# A minibinder on the sheet of a streptococcal DUF1310 protein

The binder covers a patch of β-strands on its target, a DUF1310 family protein from Streptococcus. A loop bearing proline and methionine borders one side. On the other, an exposed strand pairs with the binder's backbone, close to a helix with acidic side chains.

Target sequence: MVFKQHTEKEKMIAIAHSAEAMQIYEKHMKANDSRAFSEQGIIHNYKINDSELNYNPMGGMEVTVYVNNDTNKYFQFTILDNGNGKLESGSYIISADLDNDLETNKK

Starting 69-residue minibinder: SRALRRYRVVVHVEVDGKRREVQQRPLDLNPAVGARLVLPVTVDGRKVTVDERIASIKDDVITVNYREQ

Backbone model:
Amino acid sequence: MVFKQHTEKEKMIAIAHSAEAMQIYEKHMKANDSRAFSEQGIIHNYKINDSELNYNPMGGMEVTVYVNNDTNKYFQFTILDNGNGKLESGSYIISADLDNDLETNKK
Amino acid sequence: SRALRRYRVVVHVEVDGKRREVQQRPLDLNPAVGARLVLPVTVDGRKVTVDERIASIKDDVITVNYREQ
Repeated sequence: MVFKQHTEKEKMIAIAHSAEAMQIYEKHMKANDSRAFSEQGIIHNYKINDSELNYNPMGGMEVTVYVNNDTNKYFQFTILDNGNGKLESGSYIISADLDNDLETNKK
Repeated sequence: SRALRRYRVVVHVEVDGKRREVQQRPLDLNPAVGARLVLPVTVDGRKVTVDERIASIKDDVITVNYREQ
């Protein structure tokens, strides 16, 4: 089976789920929770919100991920393509509810 | 969040008692006041990371206050 054409949404999904992009998300998650993805951490899992993927007209892609199956607890990342096919991290947002969890359990 | 909106992000920076504004590129975000914005900026040739709660959202402008020293 051959796919001869991808929609813009399919391209965004592929980038958002790439290993390089996921390394960016997880780096920031571990910066905020050193025990992320362990039983002792605050952050146990995340899911990429494919339906909310959007290109910024000034460049980059906005990626929202929900933490621990809770739509009130999220990161929103700006993922930049630096023109060499490599992804870079821009700014990111942590939702207030998630930040409250992270602050309560900070060391 | 349910919908993304384009915002202009204005960072009010106070360094050595002097105030200035650093505008960042527009972002498609769905933030609320109190959400935490982590944003790399350059101030006087130095890279700093602004890690602050959003102070206000008015119309399409997000304001963040950053104070150094």

All structures and outcomes here come from computation, not experiment. Each variant is built on the baseline, the best design so far, and compared with it. Replacements are always in the binder.

## The target's strand edge and sheet face

Binder Val38 pairs backbones with target Tyr92 and rests against it, while binder Arg53 forms a salt bridge with target Asp99. Would you agree that V38A with R53S makes a better binder?

Disagree; it is predicted to bind worse. Ala38 keeps the Tyr92 contacts, but Ser53 hardly reaches Asp99. Thinner packing or the lost bridge could be responsible, and this variant cannot separate them.

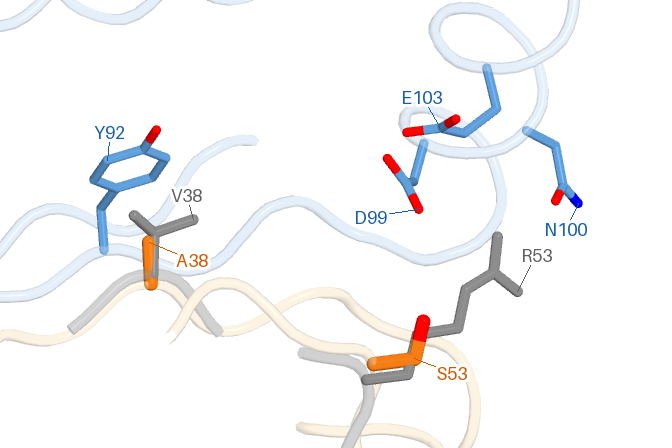
V38A and R53S near target Tyr92 and Asp99, with old side chains gray, new ones orange and target residues blue. These views use one predicted model apiece and draw its polar contacts as dashes; the discussion ignores those that don't recur across predictions.

Binder Asp28 only grazes the target around Asn56 and Glu62, and binder Val48 has no lasting contact. How would you rate D28V with V48I?

Beneficial, by the prediction, and both replacements enter the baseline. Val28 settles against target Asn54, while Ile48 stays out of contact. Removing a negative charge near Glu62 plausibly helps, although neither replacement is tested alone.

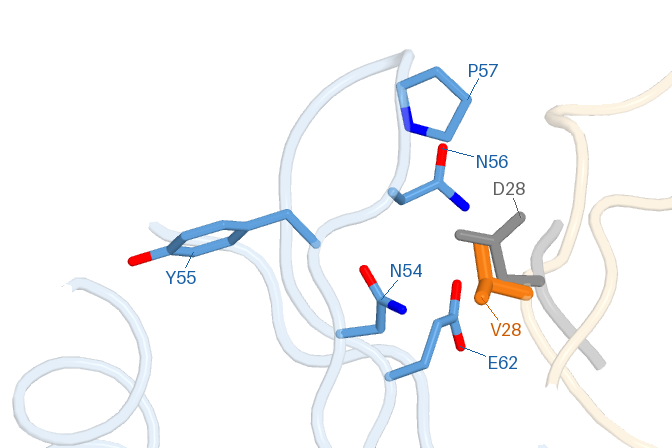
D28V beside target Asn54, Asn56 and Glu62.

Leu29, in the binder's third strand, lies against target Gln76 and Ile93. Does L29M make the binder stickier?

No, it is modelled as about equally sticky, so leucine stays. Met29 keeps Gln76 but loses Ile93, suggesting that this site tolerates some variation in hydrophobic shape.

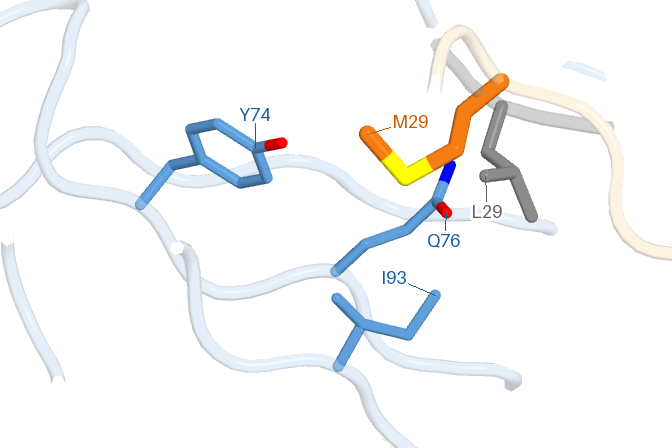
L29M with target Tyr74, Gln76 and Ile93.

In the binder's loops, Leu4 touches target Glu52 and Asn54, while Pro26 meets target Met58 and hydrogen-bonds through its backbone to Asn56. What verdict would you give L4N with P26H?

Unfavourable; predicted binding goes down. Asn4 hydrogen-bonds to target Glu52 and Gln76, but His26 loses the proline's contacts, and binder Arg25 lets go of target Met58 and Gly59. The disturbed loop may cost more than the new bonds repay.

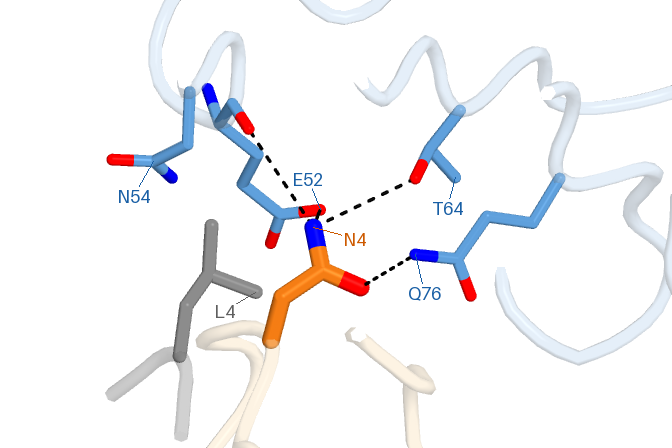
L4N among target Glu52, Asn54, Thr64 and Gln76.

## The target's Pro57–Met58 loop and nearby strands

Arg6, in the binder's first strand, leans on target Pro57. Is the R6E variant likely to gain or lose affinity?

It is predicted to gain a great deal, and becomes the baseline. Glu6 still touches Pro57, while the backbone of binder Val28 gains hydrogen bonds to target Glu62 and Gln76. The binder may sit differently, but the local contacts do not explain so large a gain.

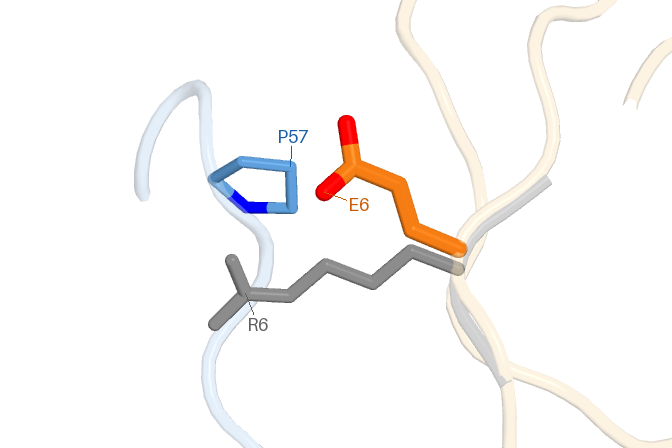
R6E next to target Pro57.

Gln23, in the binder's second strand, makes no consistent contact, and binder Leu29 now touches only target Ile93. Q23P with L29V makes a better binder: agree or disagree?

Agree; computed binding improves, and both are carried forward. Val29 contacts target Gln76 as well as Ile93, while Pro23 remains off the interface. Valine's preference for strands may help, though an indirect effect of the proline is also possible.

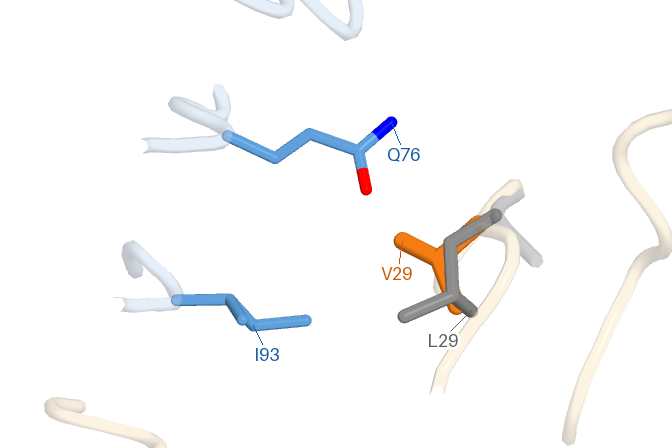
L29V beside target Gln76 and Ile93.

Binder Arg25 lies along target Met58, hydrogen-bonding to Asn56 and the backbone of Met58 and Gly59. Binder Leu37 merely brushes target Ser91 to Ile93. How do R25Y and L37V rate together?

Most likely harmful to binding, the prediction says. Tyr25 keeps the backbone bonds and reaches target Leu80, and Val37 meets Ile93. The hydrogen bond to Asn56 is lost, however, and the extra packing may not make up for it.

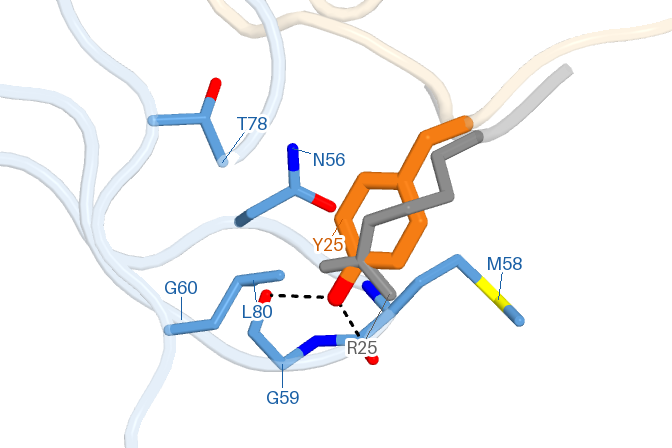
R25Y with target Asn56, Met58, Gly59 and Leu80.

Binder Pro26 nestles against target Pro57 and Met58, its backbone bonded to Asn56, while binder Leu27 skims the sheet. Do P26V and L27P make the binder stickier?

No, it is predicted to be far less sticky. Pro27 gains contacts with target Asn56, Glu62 and Gln76, but Val26 leaves the target's loop and binder Glu6 loses Pro57. Proline restricts the backbone, so shifting it by one position probably reshapes this segment.

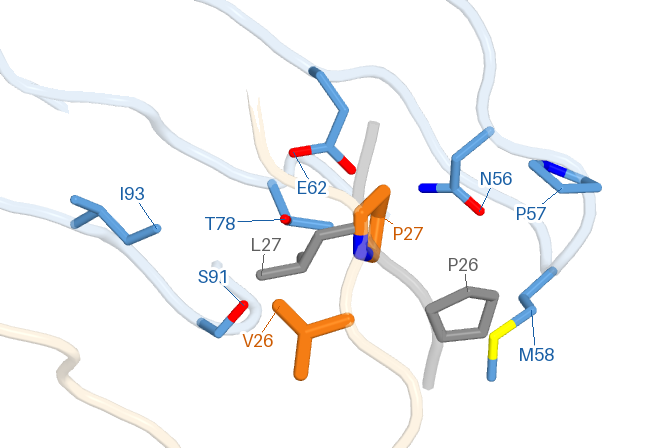
P26V and L27P near target Asn56, Pro57, Met58 and Glu62.

Binder Val28 sits on target Asn54, with backbone hydrogen bonds to Glu62 and Gln76. What is your verdict on V28A?

Strongly unfavourable; modelled binding falls sharply. Ala28 retains only the Glu62 bond, and binder Arg25 loses its bond to target Asn56. Valine's branched side chain probably both fills space and steadies the strand for hydrogen bonding.

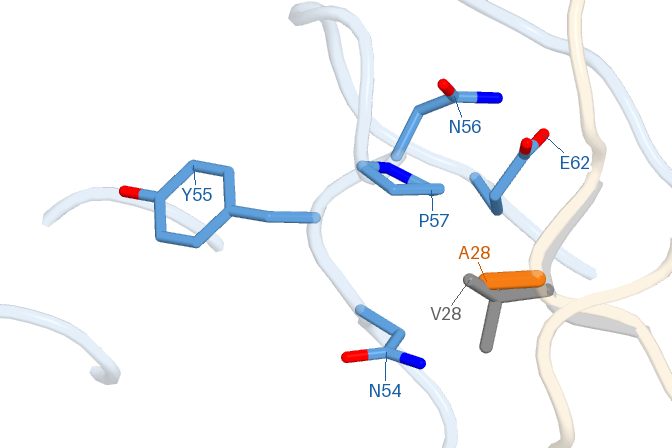
V28A beside target Asn54, Asn56 and Glu62.

Binder Arg25 offers the target's loop both hydrogen bonds and packing against Met58. Would you expect R25L to gain or lose affinity?

A loss is predicted. Leu25 still touches Met58, but its hydrocarbon side chain cannot bond to target Asn56 or the loop backbone. Those polar contacts appear to be part of arginine's value.

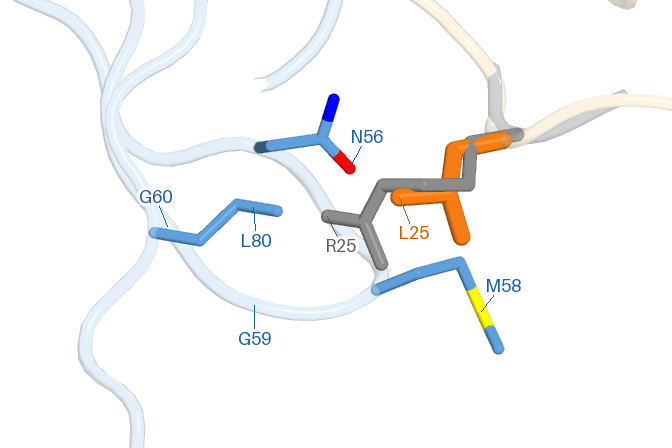
R25L with target Asn56, Met58 and Gly59.

## The helical flank and the loop side

Arg53, in the binder's fifth strand, pairs its charge with Asp99 on the target's helix. Do you agree that R53T gives a better binder?

Disagree; predicted binding is about equal, and the baseline stands. Thr53 makes no steady contact, so this salt bridge seems dispensable, perhaps because water competes well for both charges.

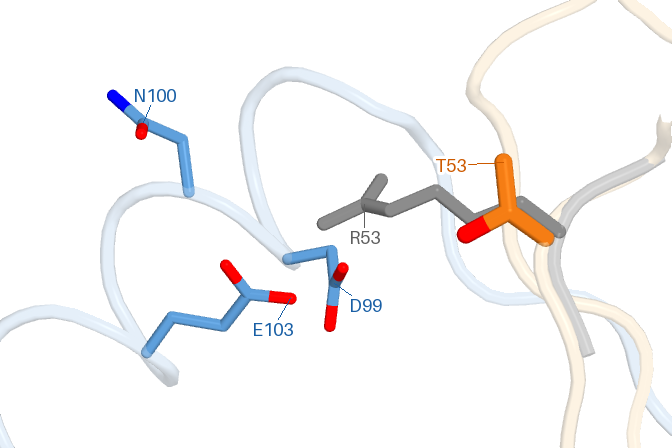
R53T near target Asp99, Asn100 and Glu103.

Binder Glu6 rests on target Pro57. How would you rate E6R, which restores the starting residue?

Most likely neutral, as computed, and Glu6 stays. Arg6 also touches Pro57, and the backbone of binder Asn30 gains a bond to target Tyr74. The large earlier gain is not undone, so it may depend on the surrounding sequence more than on charge alone.

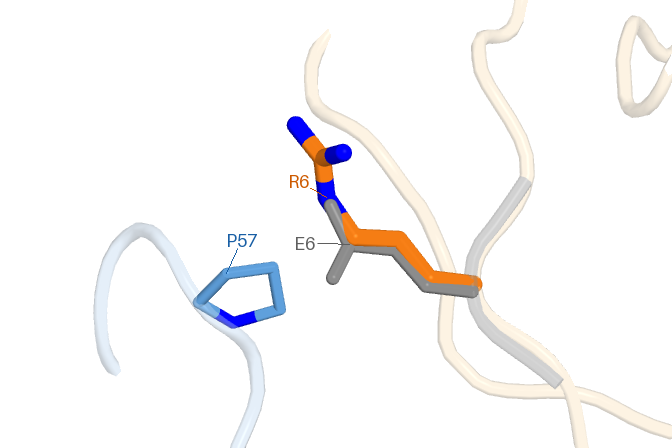
E6R next to target Pro57.

Binder Leu27 lightly touches the sheet around target Glu62, Thr78 and Ser91, while binder Arg53 bridges to target Asp99. Does L27R with R53Y make the binder stickier?

No, predicted stickiness is about the same, and neither is kept. Arg27 forms a salt bridge with Glu62 and hydrogen-bonds to target Gln76, Thr78 and Ser91, while Tyr53 bonds to Asp99. The cost of stripping water from these groups may cancel the benefit.

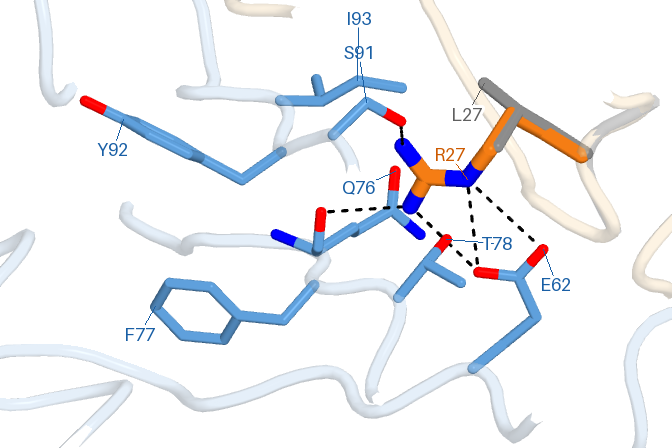
L27R among target Glu62, Gln76, Thr78 and Ser91.

Binder Glu6 contacts target Pro57, and binder Arg25 holds target Asn56, Met58 and Gly59. What verdict fits E6F with R25L?

Very unfavourable; computed binding drops steeply. Phe6 lies against Asn56 and Pro57, but Leu25 scarcely reaches Met58, and binder Pro26 loses its hold on the loop. The decline exceeds that of R25L alone, suggesting that the bulky ring adds to the disruption.

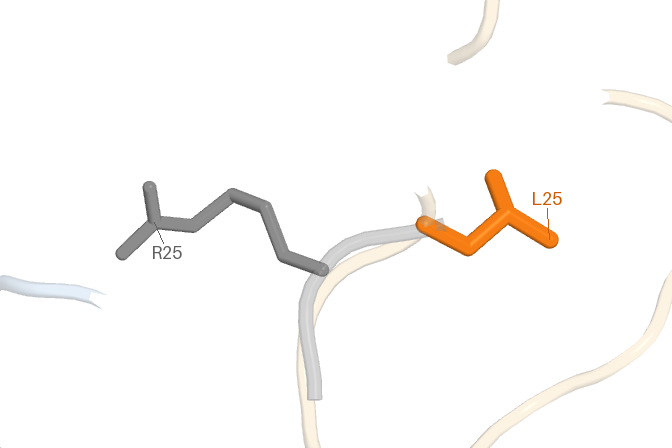
R25L, with the old binder laid onto the new pose and no target residue close enough to draw.

Arg36, in the binder's fourth strand, pairs backbones with target Ile94, hydrogen-bonds to Asn32 and forms a salt bridge with Asp99. Binder Glu6 touches target Pro57. Is E6F with R36Y likely to gain or lose affinity?

It is predicted to lose heavily. Tyr36 keeps the pairing and packing but neither side-chain bond. Phe6 again presses on target Asn56, and binder Arg25 and Val28 both lose contacts. Phenylalanine is a plausible culprit, although it is never tested alone.

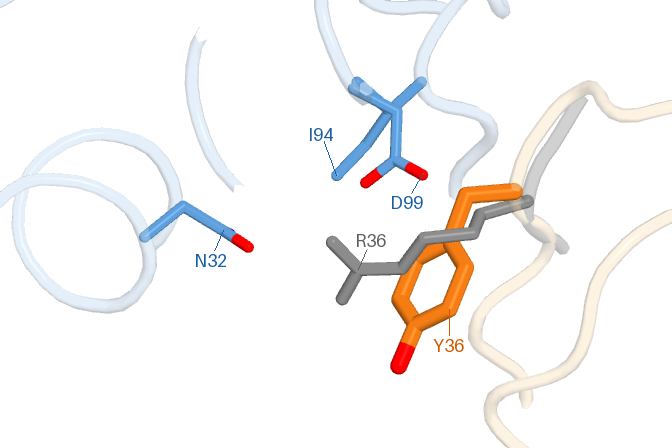
R36Y with target Asn32, Ile94 and Asp99.

## The binder's N-terminal loop and fourth strand

Binder Leu4 lies against target Glu52 and Asn54. The L4R variant is a better binder: agree or disagree?

Disagree; it is modelled as about equal and is not adopted. Arg4 gains a salt bridge with Glu52 and hydrogen bonds to target Thr64 and Gln76, but leaves Asn54. This looks like an even trade of packing for polar contacts.

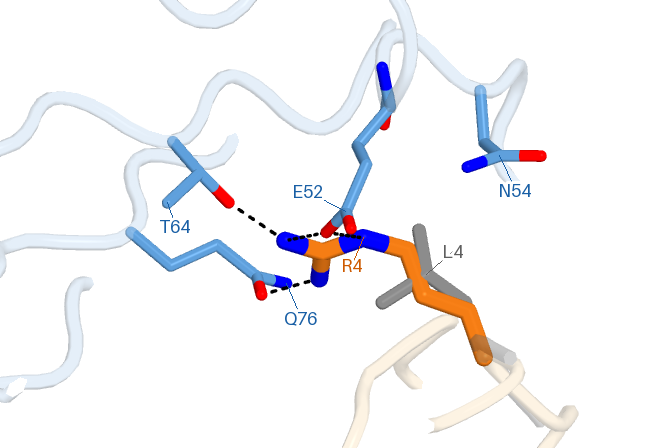
L4R among target Glu52, Asn54, Thr64 and Gln76.

Binder Val38 meets target Tyr92 through both backbone pairing and packing. How would you rate V38M?

Harmful, according to the prediction. Met38 makes the same contacts, so these do not explain the loss. A flexible methionine may support the paired strand less well than β-branched valine.

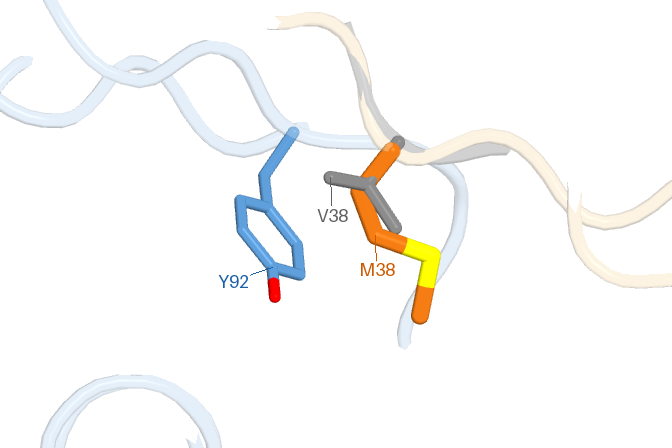
V38M beside target Tyr92.

Next along the strand, binder Leu39 rests against target Ser91. Does L39Y make the binder stickier?

No, it is computed to be much less sticky. Tyr39 still touches Ser91, and binder Arg36 even gains a salt bridge with target Glu103. The contacts leave the drop unexplained, though the ring may be too bulky here.

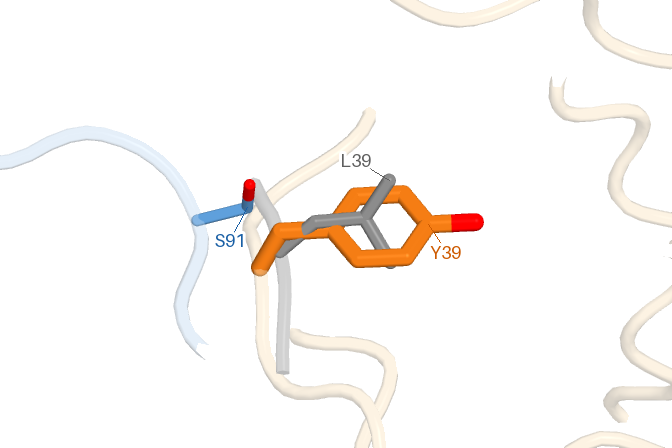
L39Y beside target Ser91.

Binder Leu4 touches target Glu52 and Asn54, while the side chain of binder Arg36 bonds to target Asn32 and Asp99. What verdict would you give L4I with R36V?

Neutral; predicted binding is flat, and the baseline is unchanged. Ile4 keeps Glu52. Val36 loses the side-chain bonds but preserves backbone pairing with target Ile94 and packing against Ile94 and Asp99, which may be what matters most. A new bond from binder Arg53 to target Asn100 could also compensate.

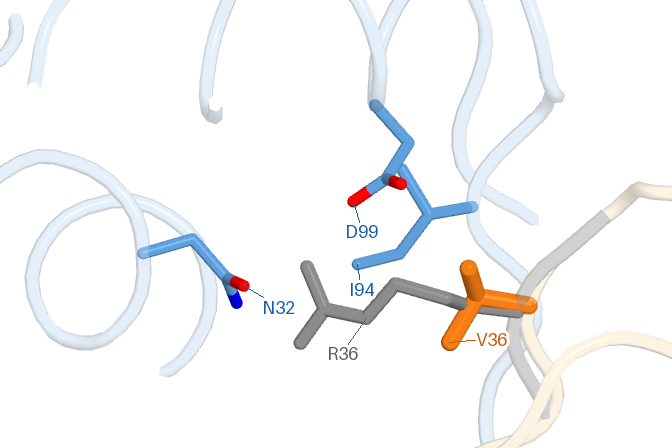
R36V with target Asn32, Ile94 and Asp99.

## The whole interface

The best design carries R6E, Q23P, D28V, L29V and V48I. It is predicted to bind far better than the starting design, with a confidently modelled interface.

Final sequence: SRALREYRVVVHVEVDGKRREVPQRPLVVNPAVGARLVLPVTVDGRKITVDERIASIKDDVITVNYREQ

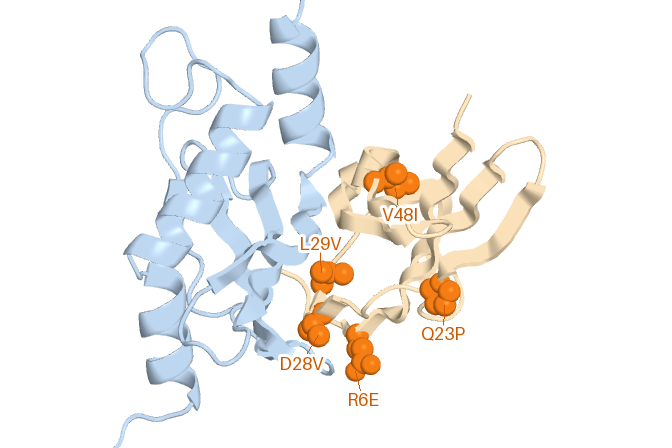
The final complex, with the target pale blue, the binder pale orange and side chains that differ from the start as orange spheres.

The predictions favour a binder that holds the target's loop, sheet face and strand edge together. At the loop, they favour hydrogen-bonding arginine at binder position 25 and proline at 26, although that proline is only replaced alongside other changes. On the sheet, they favour valine at 28 and a hydrophobic residue at 29. At the edge, binder positions 36 and 38 pair with target Ile94 and Tyr92, with valine preferred at 38 and leucine at 39.

Binder positions 4 and 53 are more forgiving, position 6 accepts glutamate or arginine in the final sequence, and added salt bridges bring no clear predicted gain. The changes to avoid in the binder are shrinking Val28, moving the loop proline, giving up the hydrogen bonds of Arg25, enlarging residues 38 or 39 and, probably, placing phenylalanine at position 6.